Target, a MafI family immunity protein from Streptomyces (possibly one domain of it): MTQSQDLTPGGIEPLTAELLRLCRQLDRAERPEDLANILTPIVDRSHGALHLIAQIFDVIATTCADFALQDPYANDLQDLCCDAYSELATHRDRFNGLDEQFRTFSPDVTRIPRGQRPVRPW

Starting design, an 89-residue minibinder: MSLRERAVNFLQELADWADEKAKEKAGSKEEKLYLHVKDQGKRFKRFVKKIPDMDVPQLARRILAQLKKYGSNPDVGKILREKGEKMLQ

A model of the two together, with the target as the first chain:
Amino acid sequence: MTQSQDLTPGGIEPLTAELLRLCRQLDRAERPEDLANILTPIVDRSHGALHLIAQIFDVIATTCADFALQDPYANDLQDLCCDAYSELATHRDRFNGLDEQFRTFSPDVTRIPRGQRPVRPW
Amino acid sequence: MSLRERAVNFLQELADWADEKAKEKAGSKEEKLYLHVKDQGKRFKRFVKKIPDMDVPQLARRILAQLKKYGSNPDVGKILREKGEKMLQ
């Protein structure tokens, strides 16, 4: 099979840029609700980013099944990716509702002004 | 019976069936395919057993779709139609 769509779109640079933007938005959050709103599309069990990252390993594992007919080393990678999916899906479930936990805070809870907070390296 | 249990049972049955077919066809060109189907049945069974319940329906569908790629072999095609499709129902 030599004909295909672009299988390596622009290095995933747009994805990494968006993840960095999310980090900056999280650092700018002033109230727990701000964190919750940013977290919802990350932790949503059905459509969230963590679920989708876990699913990448499911897709890799099933693809390895095809390669294993030709090269049994693909079975080792299949097993690795099955384990990775299982572990990531378990963590996805652990974080279920984290956004809602931040919504339970009193609306009066807020960050201290930045000049009073400890300096963080990132 | 839960979909997880049906999928595990189907994949075990597929692996056992493929093991018997590989022994029947030992030395033939088909032997390699039957051994592969046996091995994949066992690996996919282990996979289905490990994942959370919410992931089982999509994984079961993907596993069956993957196995159907071997369905150009008539005996593999038959067990997938008779047992694999029923597992999803």

The site is a largely helical face of the target, rich in acidic residues: Asp58, Asp66, Asp79, Asp83 and Asp93. Among them lie Ala65, Leu69, Cys82 and Tyr85, with Arg45 and Arg92 toward one end. The binder meets this face with helix 2, helix 3 and the loop between them. All structures and binding effects here are computed by a model, not measured.

## Mutant 1: Phe47→Leu

Phe47, in binder helix 2, packs against target Cys82 and Tyr85. Is Phe47→Leu predicted to do anything to binding?

Result: Yes, it strengthens predicted binding greatly, and the mutant becomes the current lead. Leucine keeps the same partners, while binder Lys50 and Ile51 settle against target Ser86. Binder Asp39 loses its hydrogen bond to target Asn75. A smaller hydrophobic side chain may let the helix seat more comfortably.

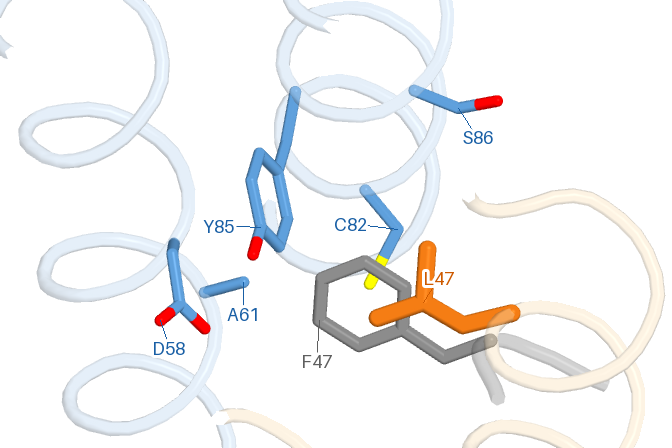
Phe47→Leu near target Cys82, Tyr85 and Ser86, with the old side chain gray, the new one orange and target residues blue. Each close-up shows one of several predicted models, with close polar atoms joined by dashes; the text goes by what most predictions agree on, which may be fewer bonds.

## Mutant 2: Arg43→Ala and Gln66→Arg

Binder Arg43 (helix 2) rests on target Asn75 and forms a salt bridge with Asp79. Binder Gln66 (helix 3) touches target Ala65 and hydrogen-bonds to Asp66. Would this mutant be expected to bind less well than the current lead?

Result: Yes, far less well, and the model cannot place it reliably. The missing salt bridge or crowding by the new arginine could be responsible.

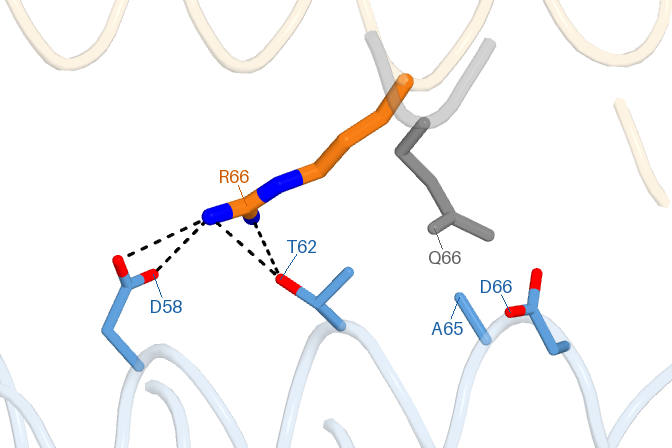
Gln66→Arg near target Thr62, Ala65 and Asp66.

## Mutant 3: Met54→Gly and Leu59→Ala

In binder helix 3, Met54 lies against target Arg45 and Arg92, and Leu59 grazes target Asp58 and Tyr85. Where does this mutant land in predicted binding?

Result: On par with the current lead, which stays. Gly54 only brushes target Arg45, and Ala59 has no lasting contact. Binder Asp55 gains a salt bridge to target Arg45 but also nears the like-charged Asp93, so gains and losses may cancel.

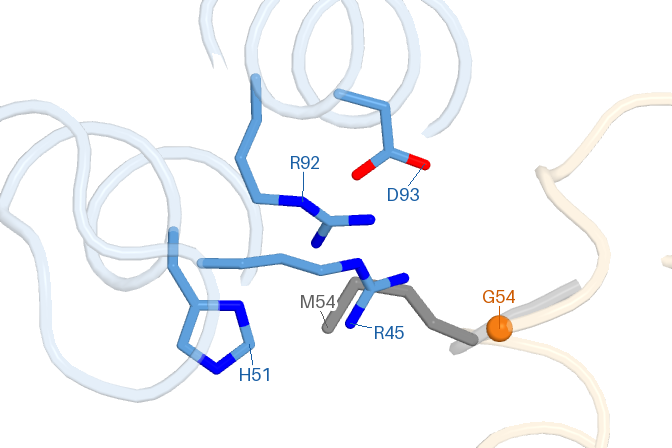
Met54→Gly near target Arg45, Arg92 and Asp93.

## Mutant 4: Leu47→Asn

Binder Leu47 sits against target Cys82 and Tyr85. Is Leu47→Asn predicted to improve on the current lead?

Result: No, it is a step backward. Asparagine still touches target Cys82 but loses Tyr85. It is close to leucine in size, so its polar amide is the likely misfit in this nonpolar patch.

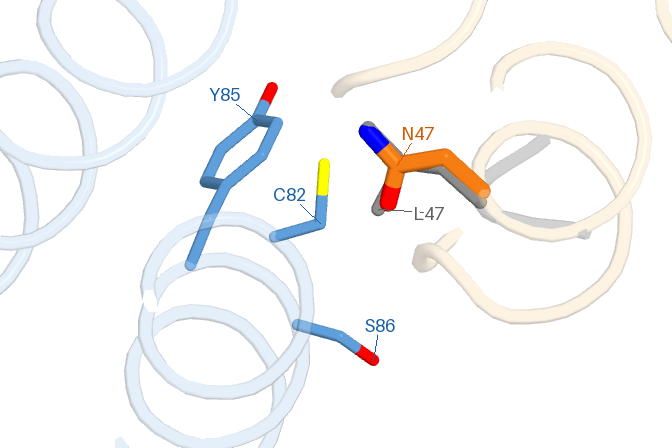
Leu47→Asn near target Cys82, Tyr85 and Ser86.

## Mutant 5: Lys32→Phe and Lys50→Leu

In binder helix 2, Lys32 hydrogen-bonds to the backbone of target Leu69. Lys50 pairs with target Asp83 and meets Ser86 through packing and a backbone hydrogen bond. Does replacing these lysines affect predicted binding?

Result: Yes, it weakens it sharply, leaving no dependable binding arrangement. Removing positive charge opposite an acidic surface is a plausible cause, though neither lysine is tested alone.

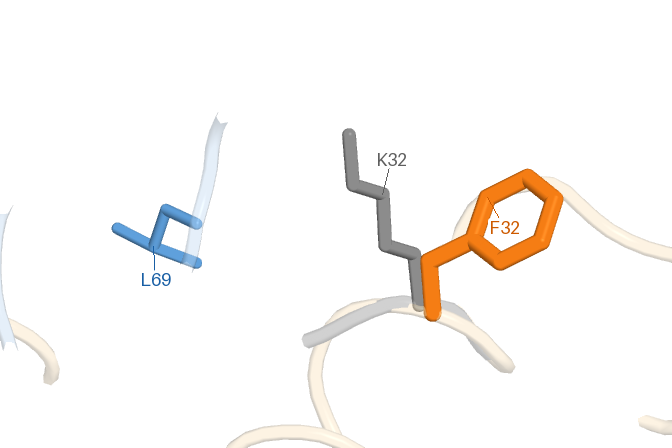
Lys32→Phe near target Leu69, with the mutant laid onto the earlier design's pose.

## Mutant 6: Tyr70→Phe

Tyr70, in binder helix 3, leans on target Leu69. Would Tyr70→Phe be expected to bind less well than the current lead?

Result: No, about as well, and the lead is unchanged. Phenylalanine keeps the contact with target Leu69, which suggests that the hydroxyl adds little.

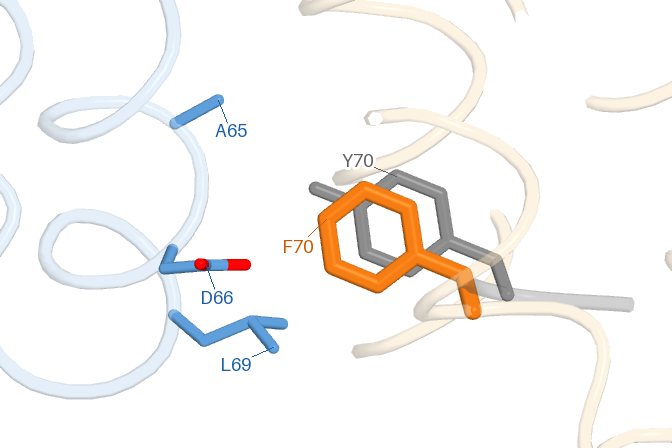
Tyr70→Phe near target Ala65, Asp66 and Leu69.

## Mutant 7: Gln40→Asn

Gln40, in binder helix 2, packs against target Ala65 and hydrogen-bonds to Asn75 and Gln78. Where do the predictions put Gln40→Asn relative to the current lead?

Result: Below it. Asparagine holds target Gln78 but lets go of Ala65 and Asn75, even as binder Arg43 picks up a hydrogen bond to that Asn75. One carbon shorter, the side chain probably cannot span the same partners.

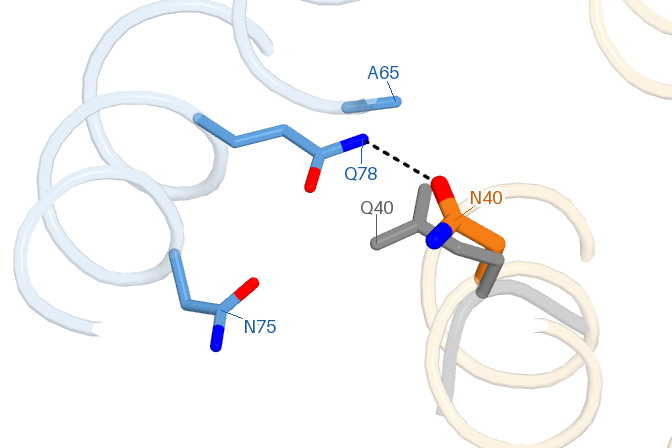
Gln40→Asn near target Ala65, Asn75 and Gln78.

## Mutant 8: Asp55→Asn

Asp55, in binder helix 3, hydrogen-bonds to target Tyr85 and forms a salt bridge with Arg92. Is Asp55→Asn a predicted improvement?

Result: No, it is a large step backward, and the model finds no convincing complex. Asparagine preserves the shape but removes the charge, so pairing with target Arg92 appears to be important.

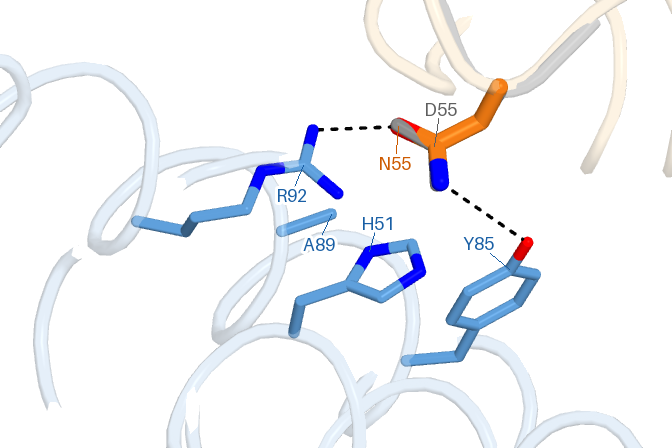
Asp55→Asn near target Tyr85, Ala89 and Arg92.

## Mutant 9: Arg43→Gln and Met54→Ser

Binder Arg43 contacts target Asn75 and Asp79, while binder Met54 rests on target Arg45 and Arg92. Do these mutations change predicted binding at all?

Result: Not really, and the current lead stays. Gln43 hydrogen-bonds to the backbone of target Asn75 and packs against Gln78. Ser54 hydrogen-bonds to target Arg45 and Asp93, and binder Asp55 again reaches target Arg45. These contacts may offset the lost salt bridge to target Asp79.

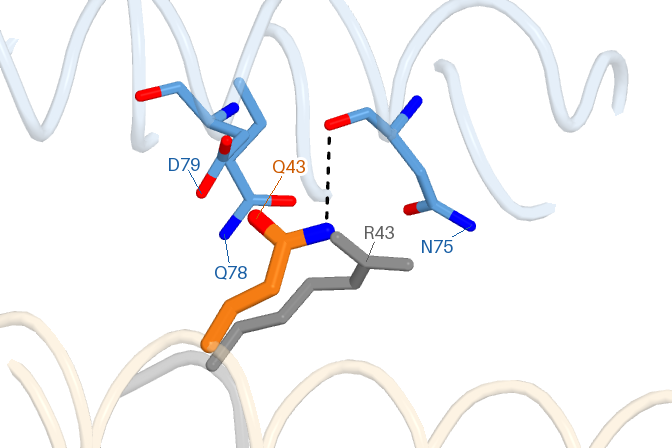
Arg43→Gln near target Asn75, Gln78 and Asp79.

## Mutant 10: Gln58→Glu

Gln58, in binder helix 3, hydrogen-bonds to target Gln55. Would Gln58→Glu be expected to bind less well than the current lead?

Result: Yes, much less well. Glutamate finds no stable partner, and binder Arg62 loses its hydrogen bond to target Thr62. The acidic surface may repel the added negative charge.

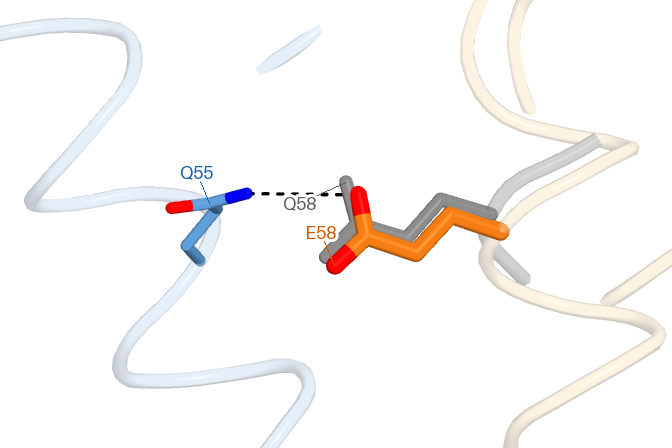
Gln58→Glu near target Gln55.

## Mutant 11: Asp39→Ser and Met54→Gly

Asp39, in binder helix 2, has no persistent target contact in the current lead, while binder Met54 lies against target Arg45 and Arg92. Where does this mutant land in predicted binding?

Result: Above the current lead, which it replaces. Ser39 skims target Asn75 and Gly54 skims target Arg45. Binder Asp55 gains the salt bridge to target Arg45, and binder Arg62 shifts its hydrogen bond from target Thr62 to Tyr85. Shedding an unpaired negative charge may help, as may making room around binder Asp55, but neither mutation is tested alone.

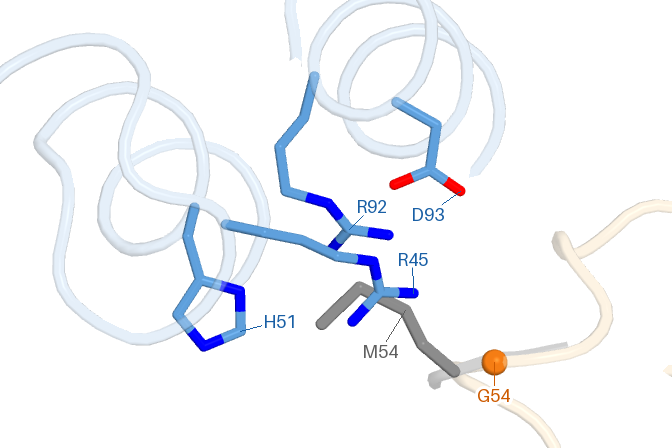
Met54→Gly near target Arg45, His51, Arg92 and Asp93.

## Mutant 12: Gln40→Arg and Arg62→Met

Binder Gln40 spans target Ala65, Asn75 and Gln78. Arg62, in binder helix 3, forms a salt bridge with target Asp58 and hydrogen-bonds to Tyr85. Is this mutant predicted to improve on the current lead?

Result: No, it falls far behind, with no trustworthy placement on the target. Methionine cannot form the salt bridge, and arginine may be too long for position 40. Either could explain the drop.

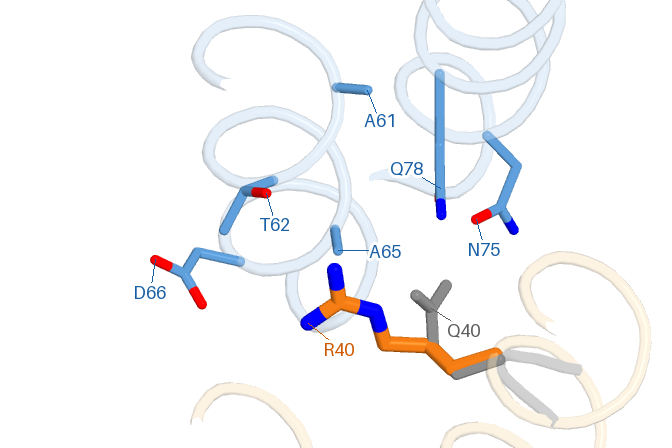
Gln40→Arg near target Ala65, Asn75 and Gln78, with the mutant laid onto the earlier design's pose.

## Mutant 13: Phe44→Trp and Leu59→Ile

Phe44, in binder helix 2, only grazes target Ala65 and Gln78, and binder Leu59 makes similarly faint contact with target Asp58 and Tyr85. Do these mutations affect predicted binding?

Result: Yes, they strengthen it, and both pass into the new current lead. Trp44 packs against target Ala61, Thr62, Gln78 and Cys82. Ile59 settles onto target Tyr85 as binder Leu47 leaves it. Better filling of the interface is the likely reason, though the credit cannot be divided between the mutations.

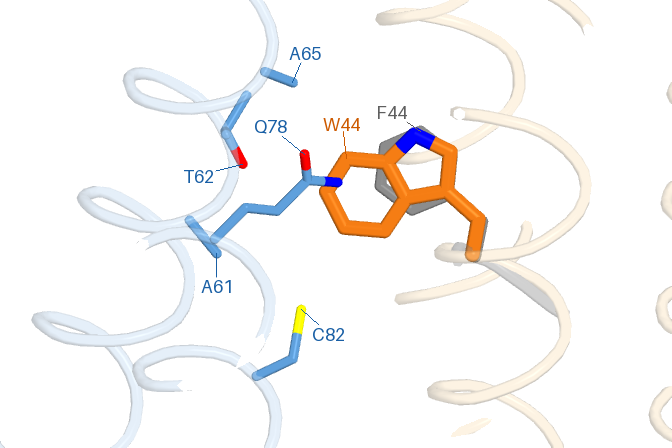
Phe44→Trp near target Ala61, Thr62, Gln78 and Cys82.

## Mutant 14: Gln40→Lys and Ile59→Met

Binder Gln40 touches target Ala65 and hydrogen-bonds to Asn75 and Gln78, while binder Ile59 rests on target Tyr85. Would this mutant be expected to bind less well than the current lead?

Result: Yes, less well. The new residues keep those partners, but binder Trp44 loses its packing against target Ala61, Thr62 and Gln78. One or both of the longer side chains may disturb the tryptophan's fit.

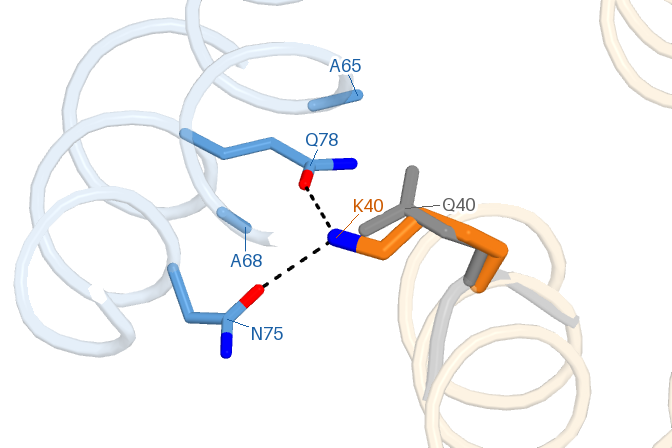
Gln40→Lys near target Ala65, Asn75 and Gln78.

## Mutant 15: Asp55→Leu and Gln58→Arg

Binder Asp55 pairs with target Arg45 and Arg92 and hydrogen-bonds to Tyr85, though it sits close to Asp93. Binder Gln58 now has no regular partner. Where do the predictions put this mutant?

Result: Far below the current lead. Leu55 merely lies against target Arg92, while Arg58 hydrogen-bonds to target His51 and Gln55. Given the outcome of Asp55→Asn, the lost salt bridges are the likelier cause.

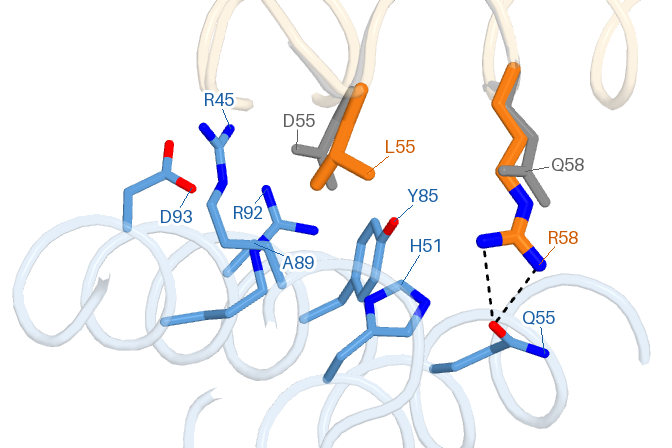
Asp55→Leu and Gln58→Arg near target Arg45, His51, Gln55, Tyr85 and Arg92.

## Mutant 16: Gln40→His and Arg46→Lys

Binder Gln40 contacts target Ala65, Asn75 and Gln78. Arg46, also in binder helix 2, forms a salt bridge with target Asp83. Is this mutant a predicted improvement on the current lead?

Result: No, it is a step backward. His40 only brushes target Ala65, and Lys46 keeps no consistent contact. Losing the glutamine's hydrogen bonds may matter here, as with Gln40→Asn, but the lysine could also contribute.

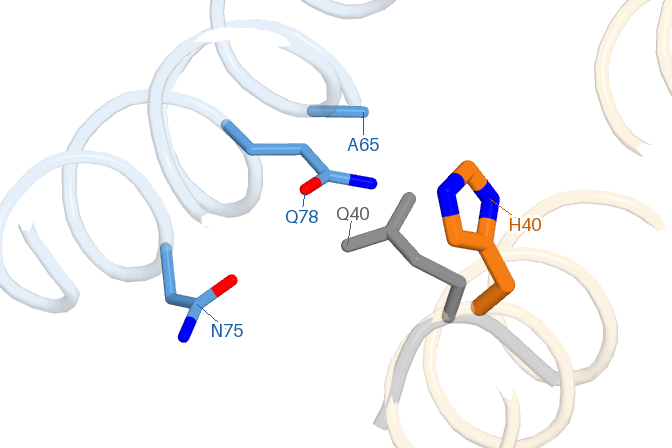
Gln40→His near target Ala65, Asn75 and Gln78.

## Mutant 17: Arg43→Gln and Asp55→Trp

Binder Arg43 packs against target Asn75 and Gln78 and pairs with Asp79. Binder Asp55 engages target Arg45, Tyr85 and Arg92. Does this mutant alter predicted binding?

Result: Yes, it weakens it severely, and the model cannot settle on a complex. Gln43 is tolerated in mutant 9, so suspicion falls mainly on the bulky, uncharged Trp55.

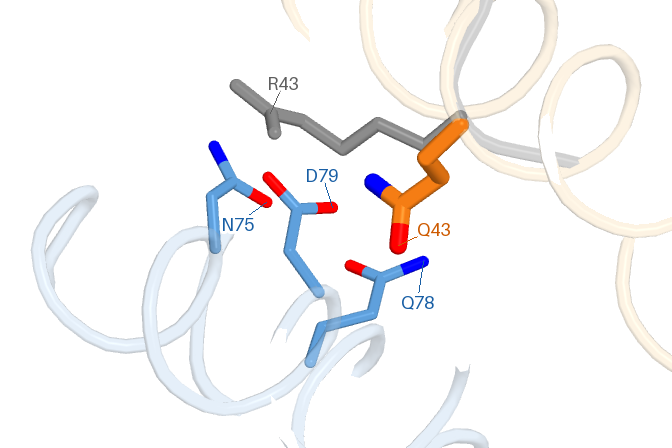
Arg43→Gln near target Asn75, Gln78 and Asp79, with the mutant laid onto the earlier design's pose.

## Mutant 18: Pro52→Ala and Arg62→Leu

Pro52, in the binder's loop, touches target Ala89. Binder Arg62 packs and pairs with target Asp58 and hydrogen-bonds to Thr62. Would this mutant be expected to bind less well than the current lead?

Result: Yes, far less well, with no reliable arrangement on the target. Leucine cannot replace arginine's polar contacts, and losing proline may also loosen the loop.

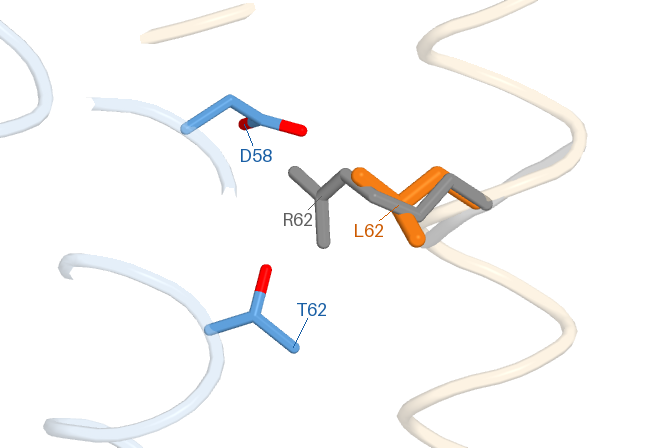
Arg62→Leu near target Asp58 and Thr62, with the mutant laid onto the earlier design's pose.

## Mutant 19: Arg46→Val

Binder Arg46 forms a salt bridge with target Asp83. Where does Arg46→Val land in predicted binding?

Result: On par with the current lead, which stays. Valine makes no lasting target contact, so this salt bridge seems dispensable, perhaps because binder Lys50 also pairs with target Asp83. That points further toward His40 as the trouble in mutant 16.

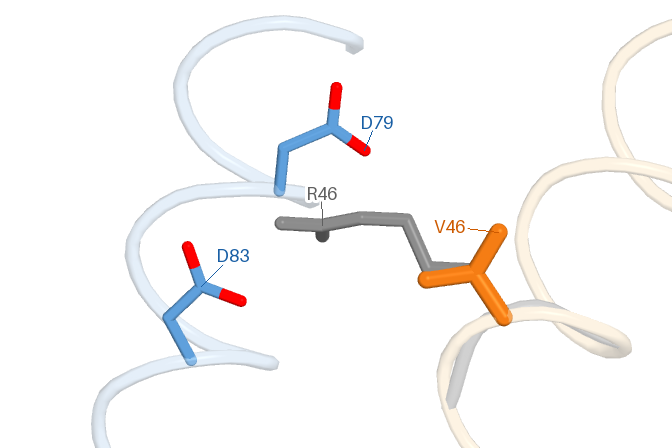
Arg46→Val near target Asp79 and Asp83.

## What the predictions favor

The best design overall is mutant 13, which carries Asp39→Ser, Phe44→Trp, Phe47→Leu, Met54→Gly and Leu59→Ile. It is predicted to bind far better than the starting design, with a confidently modelled interface.

Final design: MSLRERAVNFLQELADWADEKAKEKAGSKEEKLYLHVKSQGKRWKRLVKKIPDGDVPQIARRILAQLKKYGSNPDVGKILREKGEKMLQ

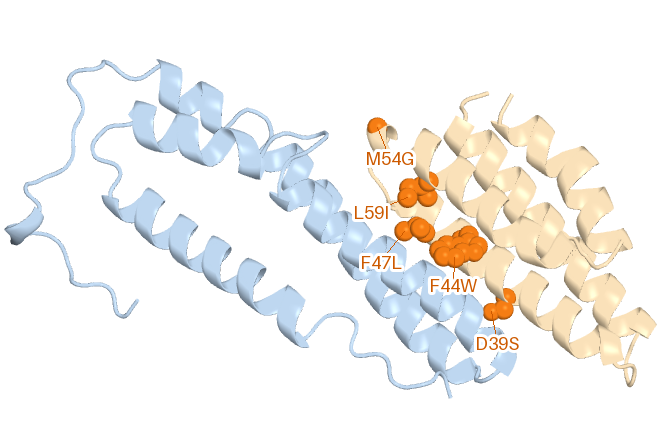
The whole final complex, with the target pale blue, the binder pale orange and the side chains that differ from the start shown as orange spheres.

The predictions favor a hydrophobic center surrounded by well-matched polar contacts. Beside target Cys82, binder position 47 does better with leucine than with phenylalanine or asparagine. Binder Trp44 and Ile59 help as a pair, covering the target's surface from Ala61 to Tyr85. Small residues at binder positions 39 and 54 also help together.

Among polar positions, the clearest preferences are for binder Asp55, whose negative charge meets target Arg45 and Arg92, and binder Gln40, whose amide reaches target Asn75 and Gln78. Binder Lys32, Lys50 and Arg62 look worth keeping, although each is replaced only alongside another mutation. Binder positions 46 and 70 tolerate valine and phenylalanine respectively, and position 43 accepts glutamine when paired with Ser54.

The predictions argue against removing the charge at binder position 55, adding a negative charge at 58, making 47 polar, or replacing the glutamine at 40.